# Substitutions in a minibinder against Deinococcus DinB

The target is the damage-inducible protein DinB from Deinococcus.

Target sequence: MTQTADQTLLDVVLDSWNRNNSILLNLLQAMSEGGLEARPMEGSPSLAAQFTHMRDVRLFFVSQTAPEFAENLPVLFREEDDDWQAERDPGRIAQMLQDSANIVTKAVQSRTEAGLPLSGAHVAYDHPLLLLQHLLWHEGYHVGQMMLALKASGRTMSEEQSMPLIWDVWRREW

Starting binder: MKEKQSIKYLASALIFSKEDNPEFYAKILKKYADKHMSDEIRDKVEELYEKGNYKEVAKLVKREAK

This is the structural model for those sequences.
């Protein structure tokens, strides 16, 4: 029937979250051979590590503030290794980004619709929608580093390449 | 979901990142160790944390989580 103002806002913010995740998937799909190994500089995390990290942060904050939505996800690392390796298979990276984005969506949607907080032992959000703002900003932060890493390794994306993968996702231009 | 799984996501996040605030992640991992781990492991975690070896805190806590 009639949507409340909160439901309309929720729909828009969830749409923006989906667009953010699409940008990550677009970049992953467009990446040339060796791109996942690129780094912004020596000692900095590779693109593969940054994709892994973004998924981990998504799941950590959900697990802290809405744990019922983060149960039973597969761990990408072998349990017995002390020296974990980032996921390097593009198909598995895409799956973990999609799965973690869906989990964030479900947690935020459920808590917002129920009028329940996102709060846990170590972290709380004043409003459930702020988790999405936090993750969008955090992942934009990492996309910036990833674009610099591609440039540093001779894999600069031209404007012609990046416009449809990133910017056209947000808005139309003419 | 078990607290252990949450801690493993946090440990992984720390290992694969140069976050502006890696101490925050390590602090949470140390609190988990203080609550759940043996005196021997807690002492090792404390030593690593005090030296600022935050990725090593993450590796140790992840390995010893039960």
């Amino acid at each position: 029937m009639t949507q409340t103002a909160d439901q309309t806002l929720l729909d828009v913010v969830l749409d923006s979250w989906n667009r953010n995740n699409s940008i990550l998937l677009n970049l992953l799909q467009a990446m040339s051979e060796g791109g996942l190994e690129a780094r912004p500089m020596e000692g900095s995390p590779s693109l593969a590590a940054q994709f892994t990290h973004m998924r981990d942060v998504r799941l950590f904050f959900v697990s802290q503030t809405a744990p019922e939505f983060a149960e039973n996800l597969p761990v990408l690392f072998r349990e017995e290794d002390d020296d974990w390796q980032a996921e390097r298979d593009p198909g598995r990276i895409a799956q973990m980004l999609q799965d973690s984005a869906n989990i964030v969506t479900k947690a935020v949607q459920s808590r917002t619709e129920a009028g329940l907080p996102l709060s846990g032992a170590h972290v709380a959000y004043d409003h459930p929608l702020l988790l999405l703002q936090h993750l969008l900003w955090h992942e934009g932060y990492h996309v910036g580093q990833m674009m610099l890493a591609l440039k540093a390794s001779g894999r600069t994306m031209s404007e012609e390449q990046s416009m449809p993968l990133i910017w056209d996702v947000w808005r139309r231009e003419w | 979901m078990k607290e252990k799984q949450s801690i493993k996501y946090l440990a992984s996040a720390l290992i694969f990142s140069k976050e502006d605030n890696p101490e925050f992640y390590a602090k949470i991992l140390k609190k988990y160790a203080d609550k759940h781990m043996s005196d021997e492991i807690r002492d090792k975690v404390e030593e690593l944390y005090e030296k600022g070896n935050y990725k090593e805190v993450a590796k140790l806590v992840k390995r010893e989580a039960k």

All structures were modelled, and each verdict of stronger, weaker or unchanged binding came from computation rather than measurement.

## Step 1: M1->F

M1->F left predicted binding about the same and was not kept. Neither side chain at the binder's N-terminus held a steady contact with DinB, although binder E19 gained contacts with target Y141 and Q145.

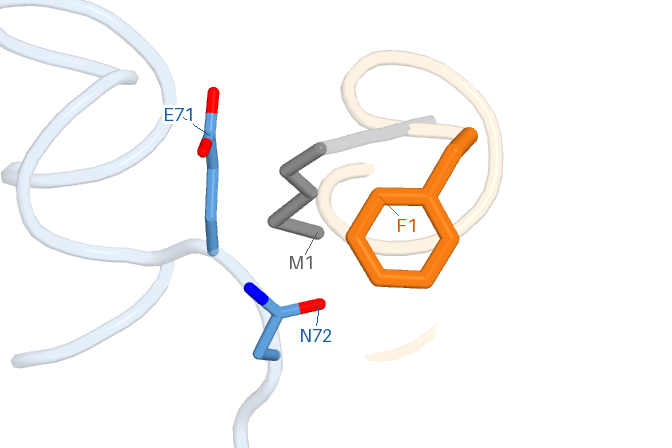
M1->F near target E71 and N72, with the old binder laid onto the new pose (old side chain gray, new orange, target residues blue). The close-ups each come from a single predicted structure, whose polar contacts are dashed; the discussion ignores those that don't recur across predictions.

## Step 2: R63->K

R63->K gave a comparable predicted binder and was set aside. In binder helix 4, arginine had formed a salt bridge with target D82, whereas lysine found no steady partner. That bridge apparently contributed little.

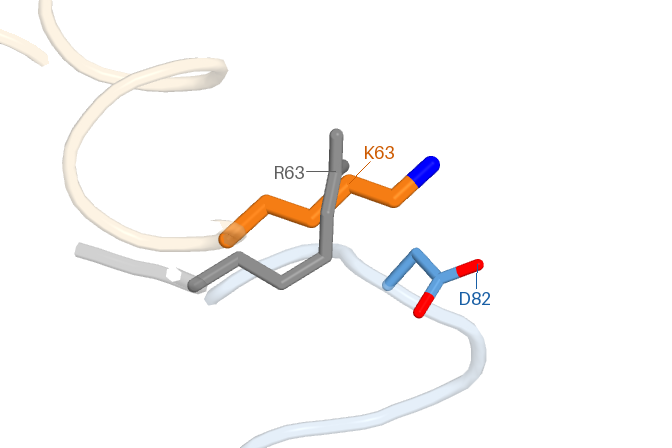
R63->K beside target D82.

## Step 3: K8->Y

With K8->Y, in binder helix 1, predicted binding hardly moved, so lysine stayed. It had only grazed target W84, and the aromatic ring made no lasting contact.

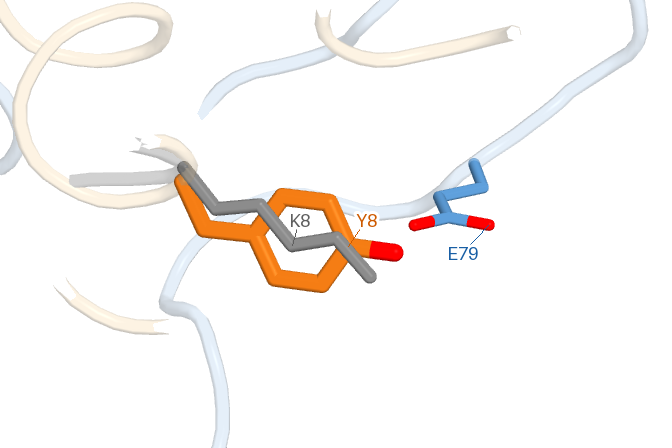
R-group change K8->Y near target E79.

## Step 4: L10->Y and F16->K

Together, L10->Y and F16->K made a far poorer predicted binder and were discarded. No reliable pose emerged. Binder L10 had rested against target F60, and binder F16 among target A49, T52, F77, W84, Q85 and A86. Tyrosine may have crowded the first site, or lysine brought charge into the largely nonpolar second, but the effects could not be separated.

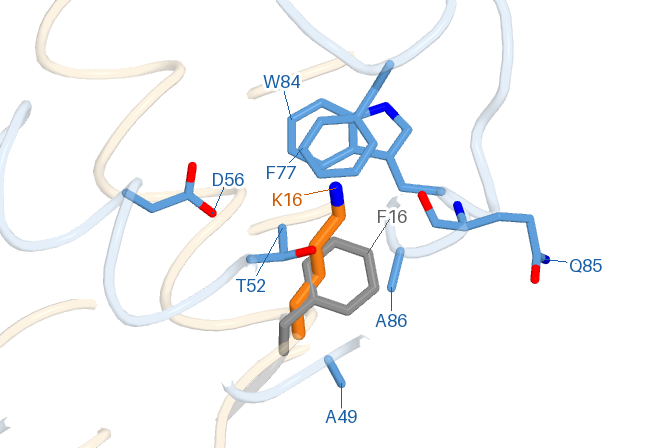
F16->K laid onto the earlier pose, with target A49, T52, F77 and W84 among the residues drawn.

## Step 5: F16->A

F16->A produced a better predicted binder, which became the working design. Alanine gave up most of the ring's contacts and sat against target H53 and W84. Binder E19 gained packing on target P45, while binder S12 and K62 stopped packing on W84. A small side chain may have let the end of helix 1 settle more comfortably, a reminder that a widely contacting residue need not be the best fit.

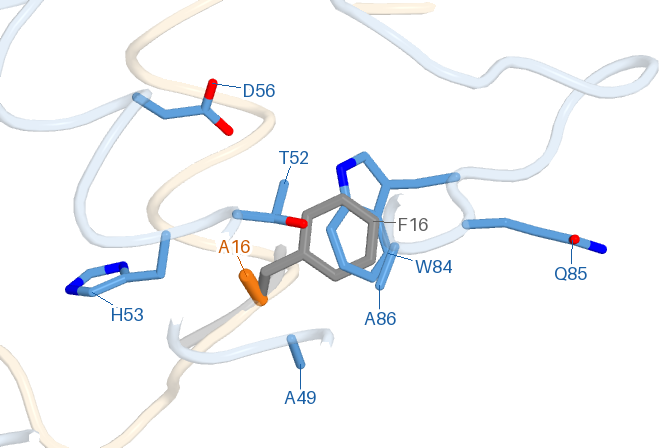
F16->A with target residues including T52, H53 and W84.

## Step 6: S12->M

The S12->M variant was a poorer predicted binder than the working design and was dropped. The serine, in helix 1, had hydrogen-bonded to target D56 and W84 and packed on F77. Methionine touched the same residues without the hydrogen bonds, probably leaving the D56 carboxylate beside a greasy side chain instead of a hydroxyl.

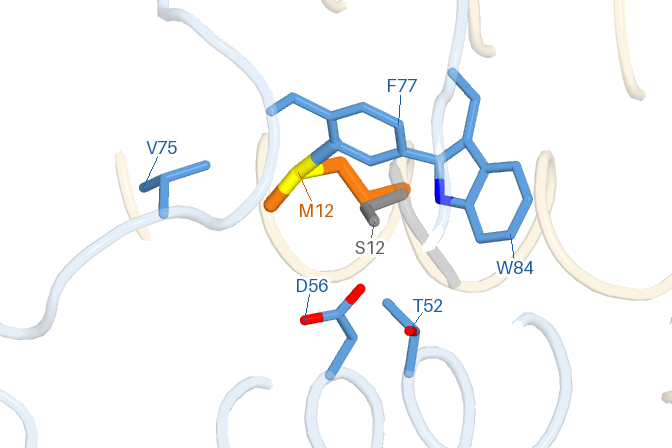
S12->M with target T52, D56, V75, F77 and W84.

## Step 7: E19->D

Shortening a binder loop residue by E19->D gave an equivalent predicted binder, and glutamate was retained. Packing on target P45 gave way to a backbone hydrogen bond with target Y141, seemingly an even trade.

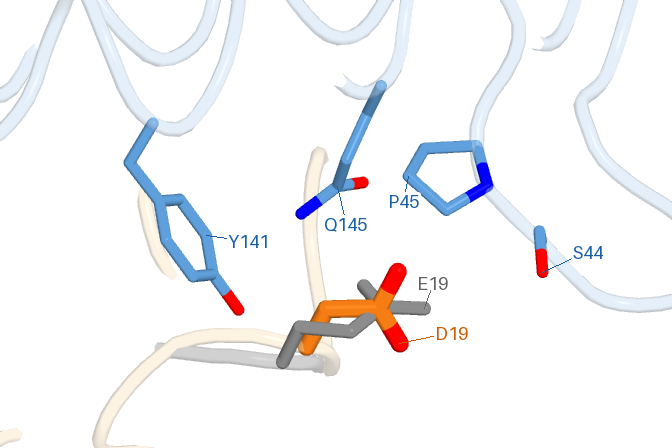
E19->D near target S44, P45, Y141 and Q145.

## Step 8: E46->K

E46->K yielded a better predicted binder and joined F16->A in the working design. Neither residue, in binder helix 3, made steady contact with DinB, so the contacts did not explain the gain. The charge reversal might have complemented the acidic target from a distance or stabilized the binder's own fold.

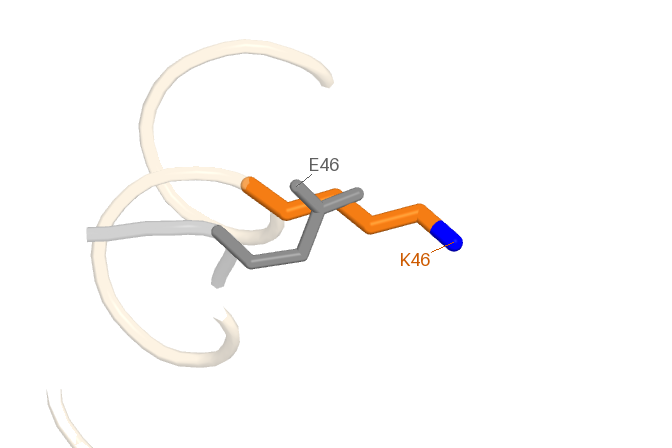
E46->K, with no target residue close enough to be drawn.

## Step 9: S17->I

S17->I made a much poorer predicted binder and was rejected. The serine, just past helix 1, had nestled against target P45 and H53, and with isoleucine the complex could not be modelled confidently. A bulky, beta-branched side chain probably fitted neither the space nor the loop's shape.

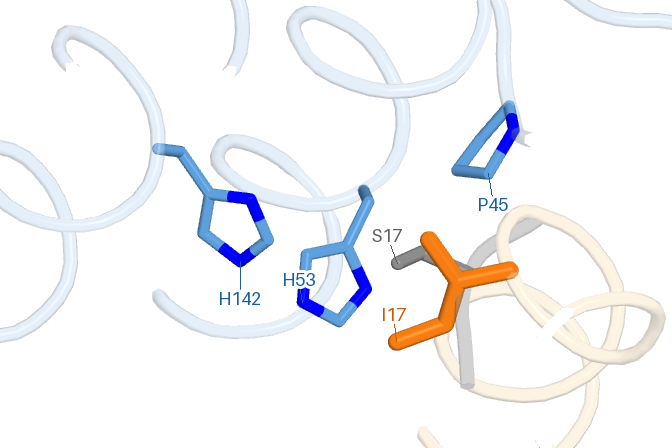
S17->I with target P45, H53 and H142.

## Step 10: L10->E and A16->S

Combining L10->E with A16->S gave a far poorer predicted binder, and neither was kept. The model offered no dependable binding position. Leucine had packed on target F60, and alanine on target H53 and W84. Both substitutions put polar groups where hydrocarbon had met rings, plausibly at a cost in lost hydration, but either could have been responsible.

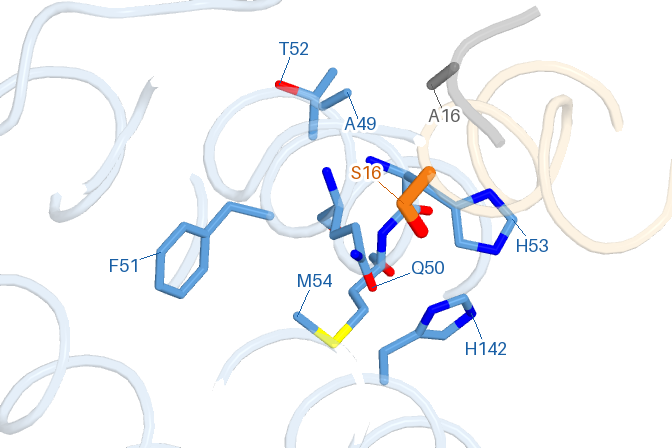
A16->S laid onto the earlier pose, with target residues including A49, T52 and H53.

## Step 11: F24->I

After F24->I, in binder helix 2, the design was a far poorer predicted binder, so phenylalanine remained. The ring had packed on target V123, while isoleucine made no steady contact. Binder S17 and E19 also lost target P45, and E19 lost its backbone hydrogen bond to Y141, although binder K18 reached target G43. The ring therefore seemed to help position the preceding loop.

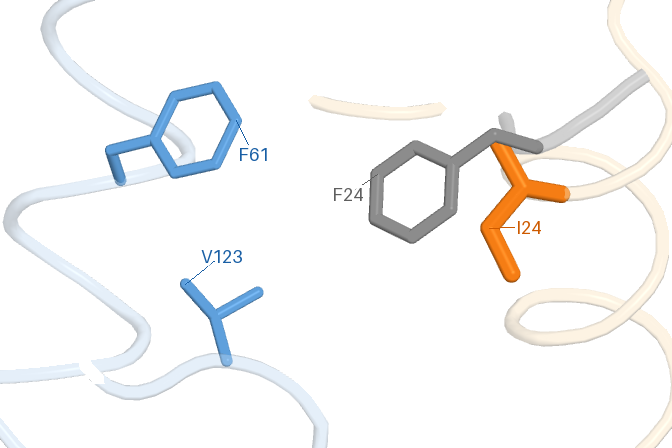
F24->I near target F61 and V123.

## Step 12: R63->N

R63->N made no real difference to predicted binding and was not adopted. By now the arginine only brushed target D82, as did asparagine. Like step 2, this suggested a peripheral position.

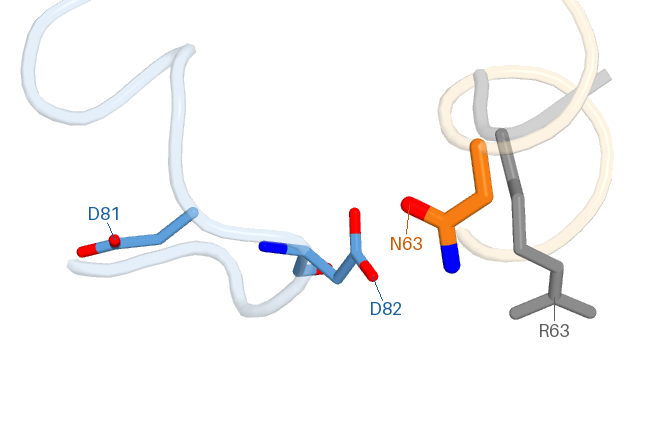
R63->N near target D81 and D82.

## Step 13: K31->R

K31->R gave a similar predicted binder, leaving the working design unchanged. The helix 2 lysine had scarcely reached target H122, whereas arginine packed against it and formed a hydrogen bond. Water may have competed for that bond, limiting its value.

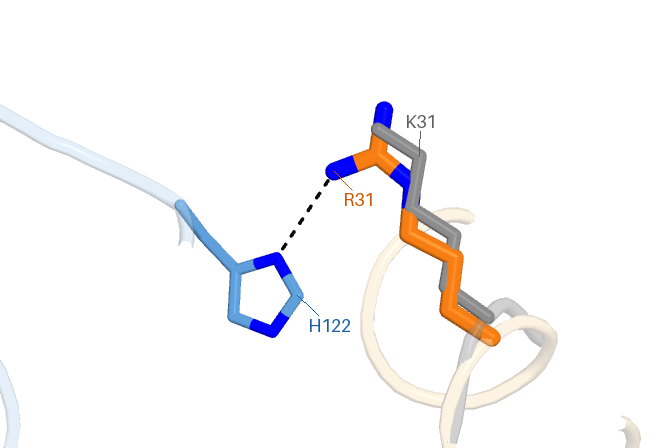
K31->R beside target H122.

## Step 14: K8->E

A much poorer predicted binder resulted from K8->E, which was discarded. Lysine had no steady contact, while glutamate lay against target V75 and W84. Since neutral tyrosine had been tolerated earlier, the likely problem was the added negative charge, next to nonpolar residues and an acidic target loop.

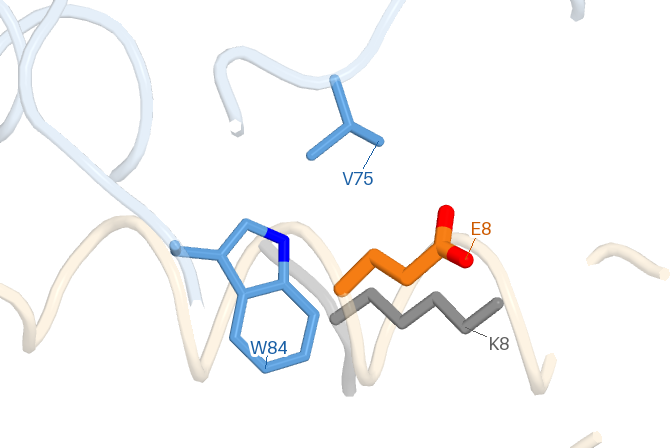
K8->E with target V75 and W84.

## Step 15: L10->G and K62->F

The pair L10->G and K62->F made a better predicted binder, and both entered the working design. Glycine kept only a faint touch on target F60, where leucine had packed. In helix 4, phenylalanine replaced a lysine without steady contacts and lay on target V75, F77 and E79.

Elsewhere, binder F24 gained packing on target F60 and F61, and binder D20 on target H53. Binder A13 stopped packing on target D56, and binder S17 and E19 on P45. Removing leucine may have made room around F60 while the new ring covered a nonpolar patch, but neither substitution was tested alone.

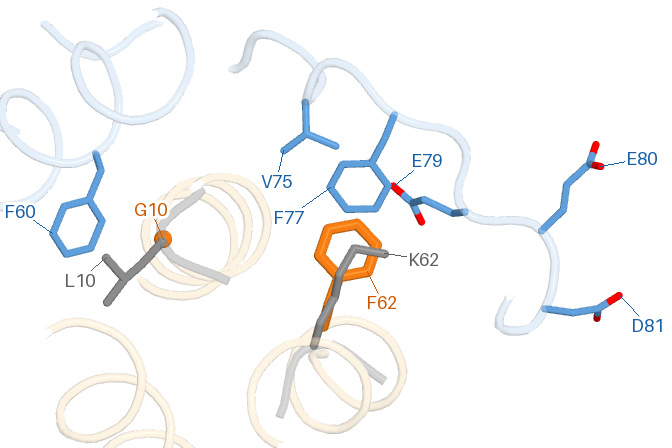
K62->F and L10->G with target residues including F60, V75, F77 and E79.

## Step 16: Y9->K

Y9->K turned the working design into a far poorer predicted binder and was rejected. This helix 1 tyrosine had packed among target L59, F60, L73 and V75 and hydrogen-bonded to the backbone of target E71 and L73. With lysine, the pose became uncertain. A flexible, charged chain presumably could not replace a ring that combined hydrophobic packing with a well-placed hydroxyl.

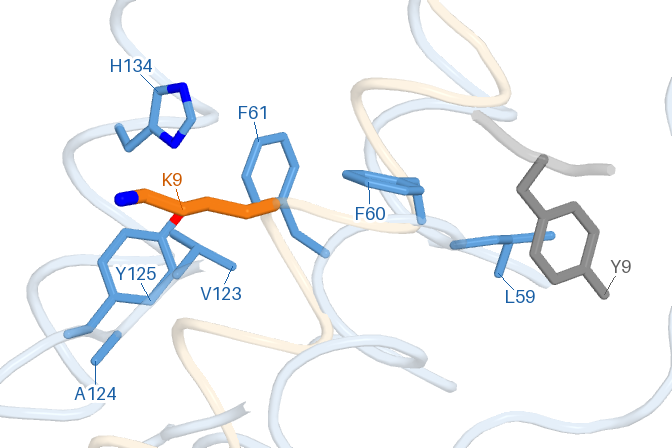
Y9->K laid onto the earlier pose, with target residues including L59, F60 and F61.

## Step 17: G10->N

G10->N gave a poorer predicted binder, so glycine stayed. Asparagine pressed on target F60, which glycine had only skimmed. Binder Y9, S12 and A16 lost packing on target L73, V75 and T52, respectively, despite new contacts elsewhere with target D56 and W84. The larger, polar side chain may have nudged helix 1 out of place.

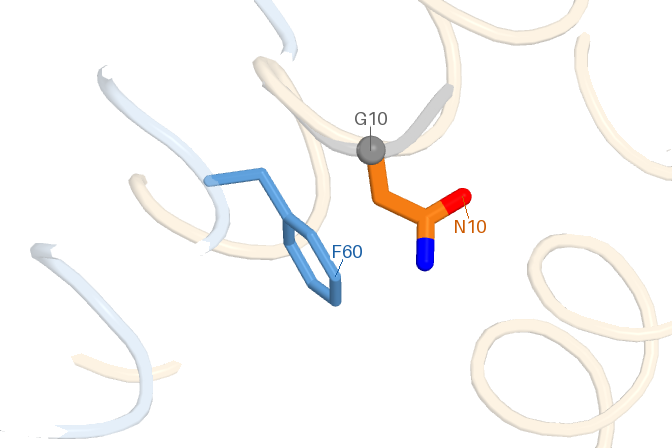
G10->N beside target F60.

## Step 18: S17->I

Tried on the updated working design, S17->I again made a far poorer predicted binder and was dropped. Serine had packed on target H53, and isoleucine once more left no trustworthy pose. The same result in both backgrounds supported the idea of a tight site.

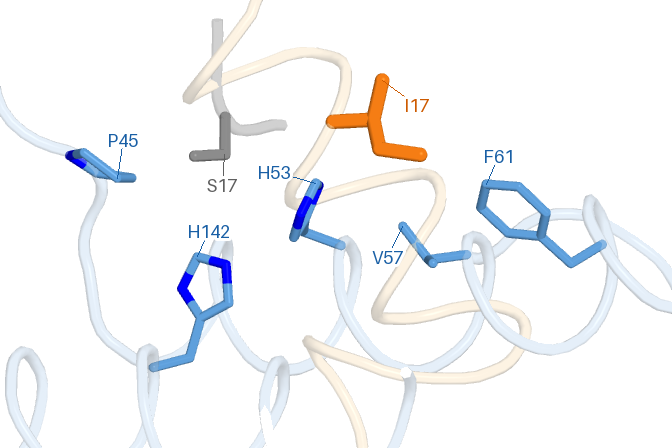
S17->I laid onto the earlier pose, with target residues including P45, H53 and H142.

## The final design and what DinB favors

The best design came from step 15 and carried L10->G, F16->A, E46->K and K62->F. It was a far better predicted binder than the start, with a confidently modelled interface.

Final sequence: MKEKQSIKYGASALIASKEDNPEFYAKILKKYADKHMSDEIRDKVKELYEKGNYKEVAKLVFREAK

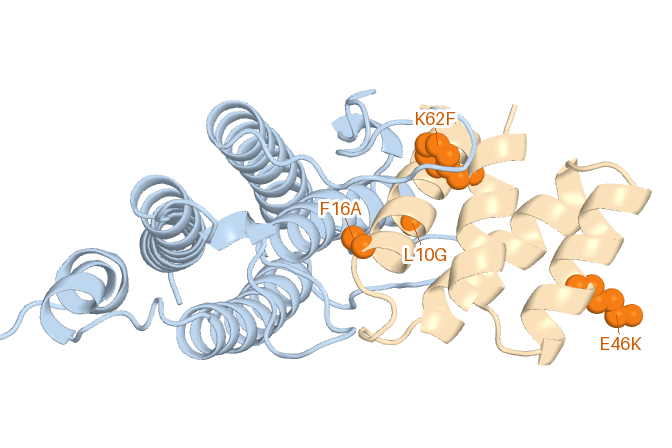
The final complex, with the target pale blue, the binder pale orange and side chains that differ from the start as orange spheres.

The predictions favor aromatic binder residues on DinB's nonpolar surfaces: Y9 among target L59, F60, L73 and V75, and F24 on target F60 and F61. Binder F62 on target V75 and F77 fits this pattern, though its benefit appeared only together with G10.

Along helix 1 and the following loop, they favor small side chains: glycine at 10, a hydrogen-bonding serine at 12 for target D56, alanine at 16 against target H53 and W84, and serine at 17. Binder S6 also hydrogen-bonded to target S63 and Q64, and binder D20 to target H53, H138 and H142, although neither was varied. Away from the interface, lysine was preferred over glutamate at 46.

The models argue against negative charge at binder position 8, lysine at 9, asparagine at 10, methionine at 12 and isoleucine at 17 or 24. The substitutions tried at 1, 19, 31 and 63 offered little predicted gain, even when they added a contact.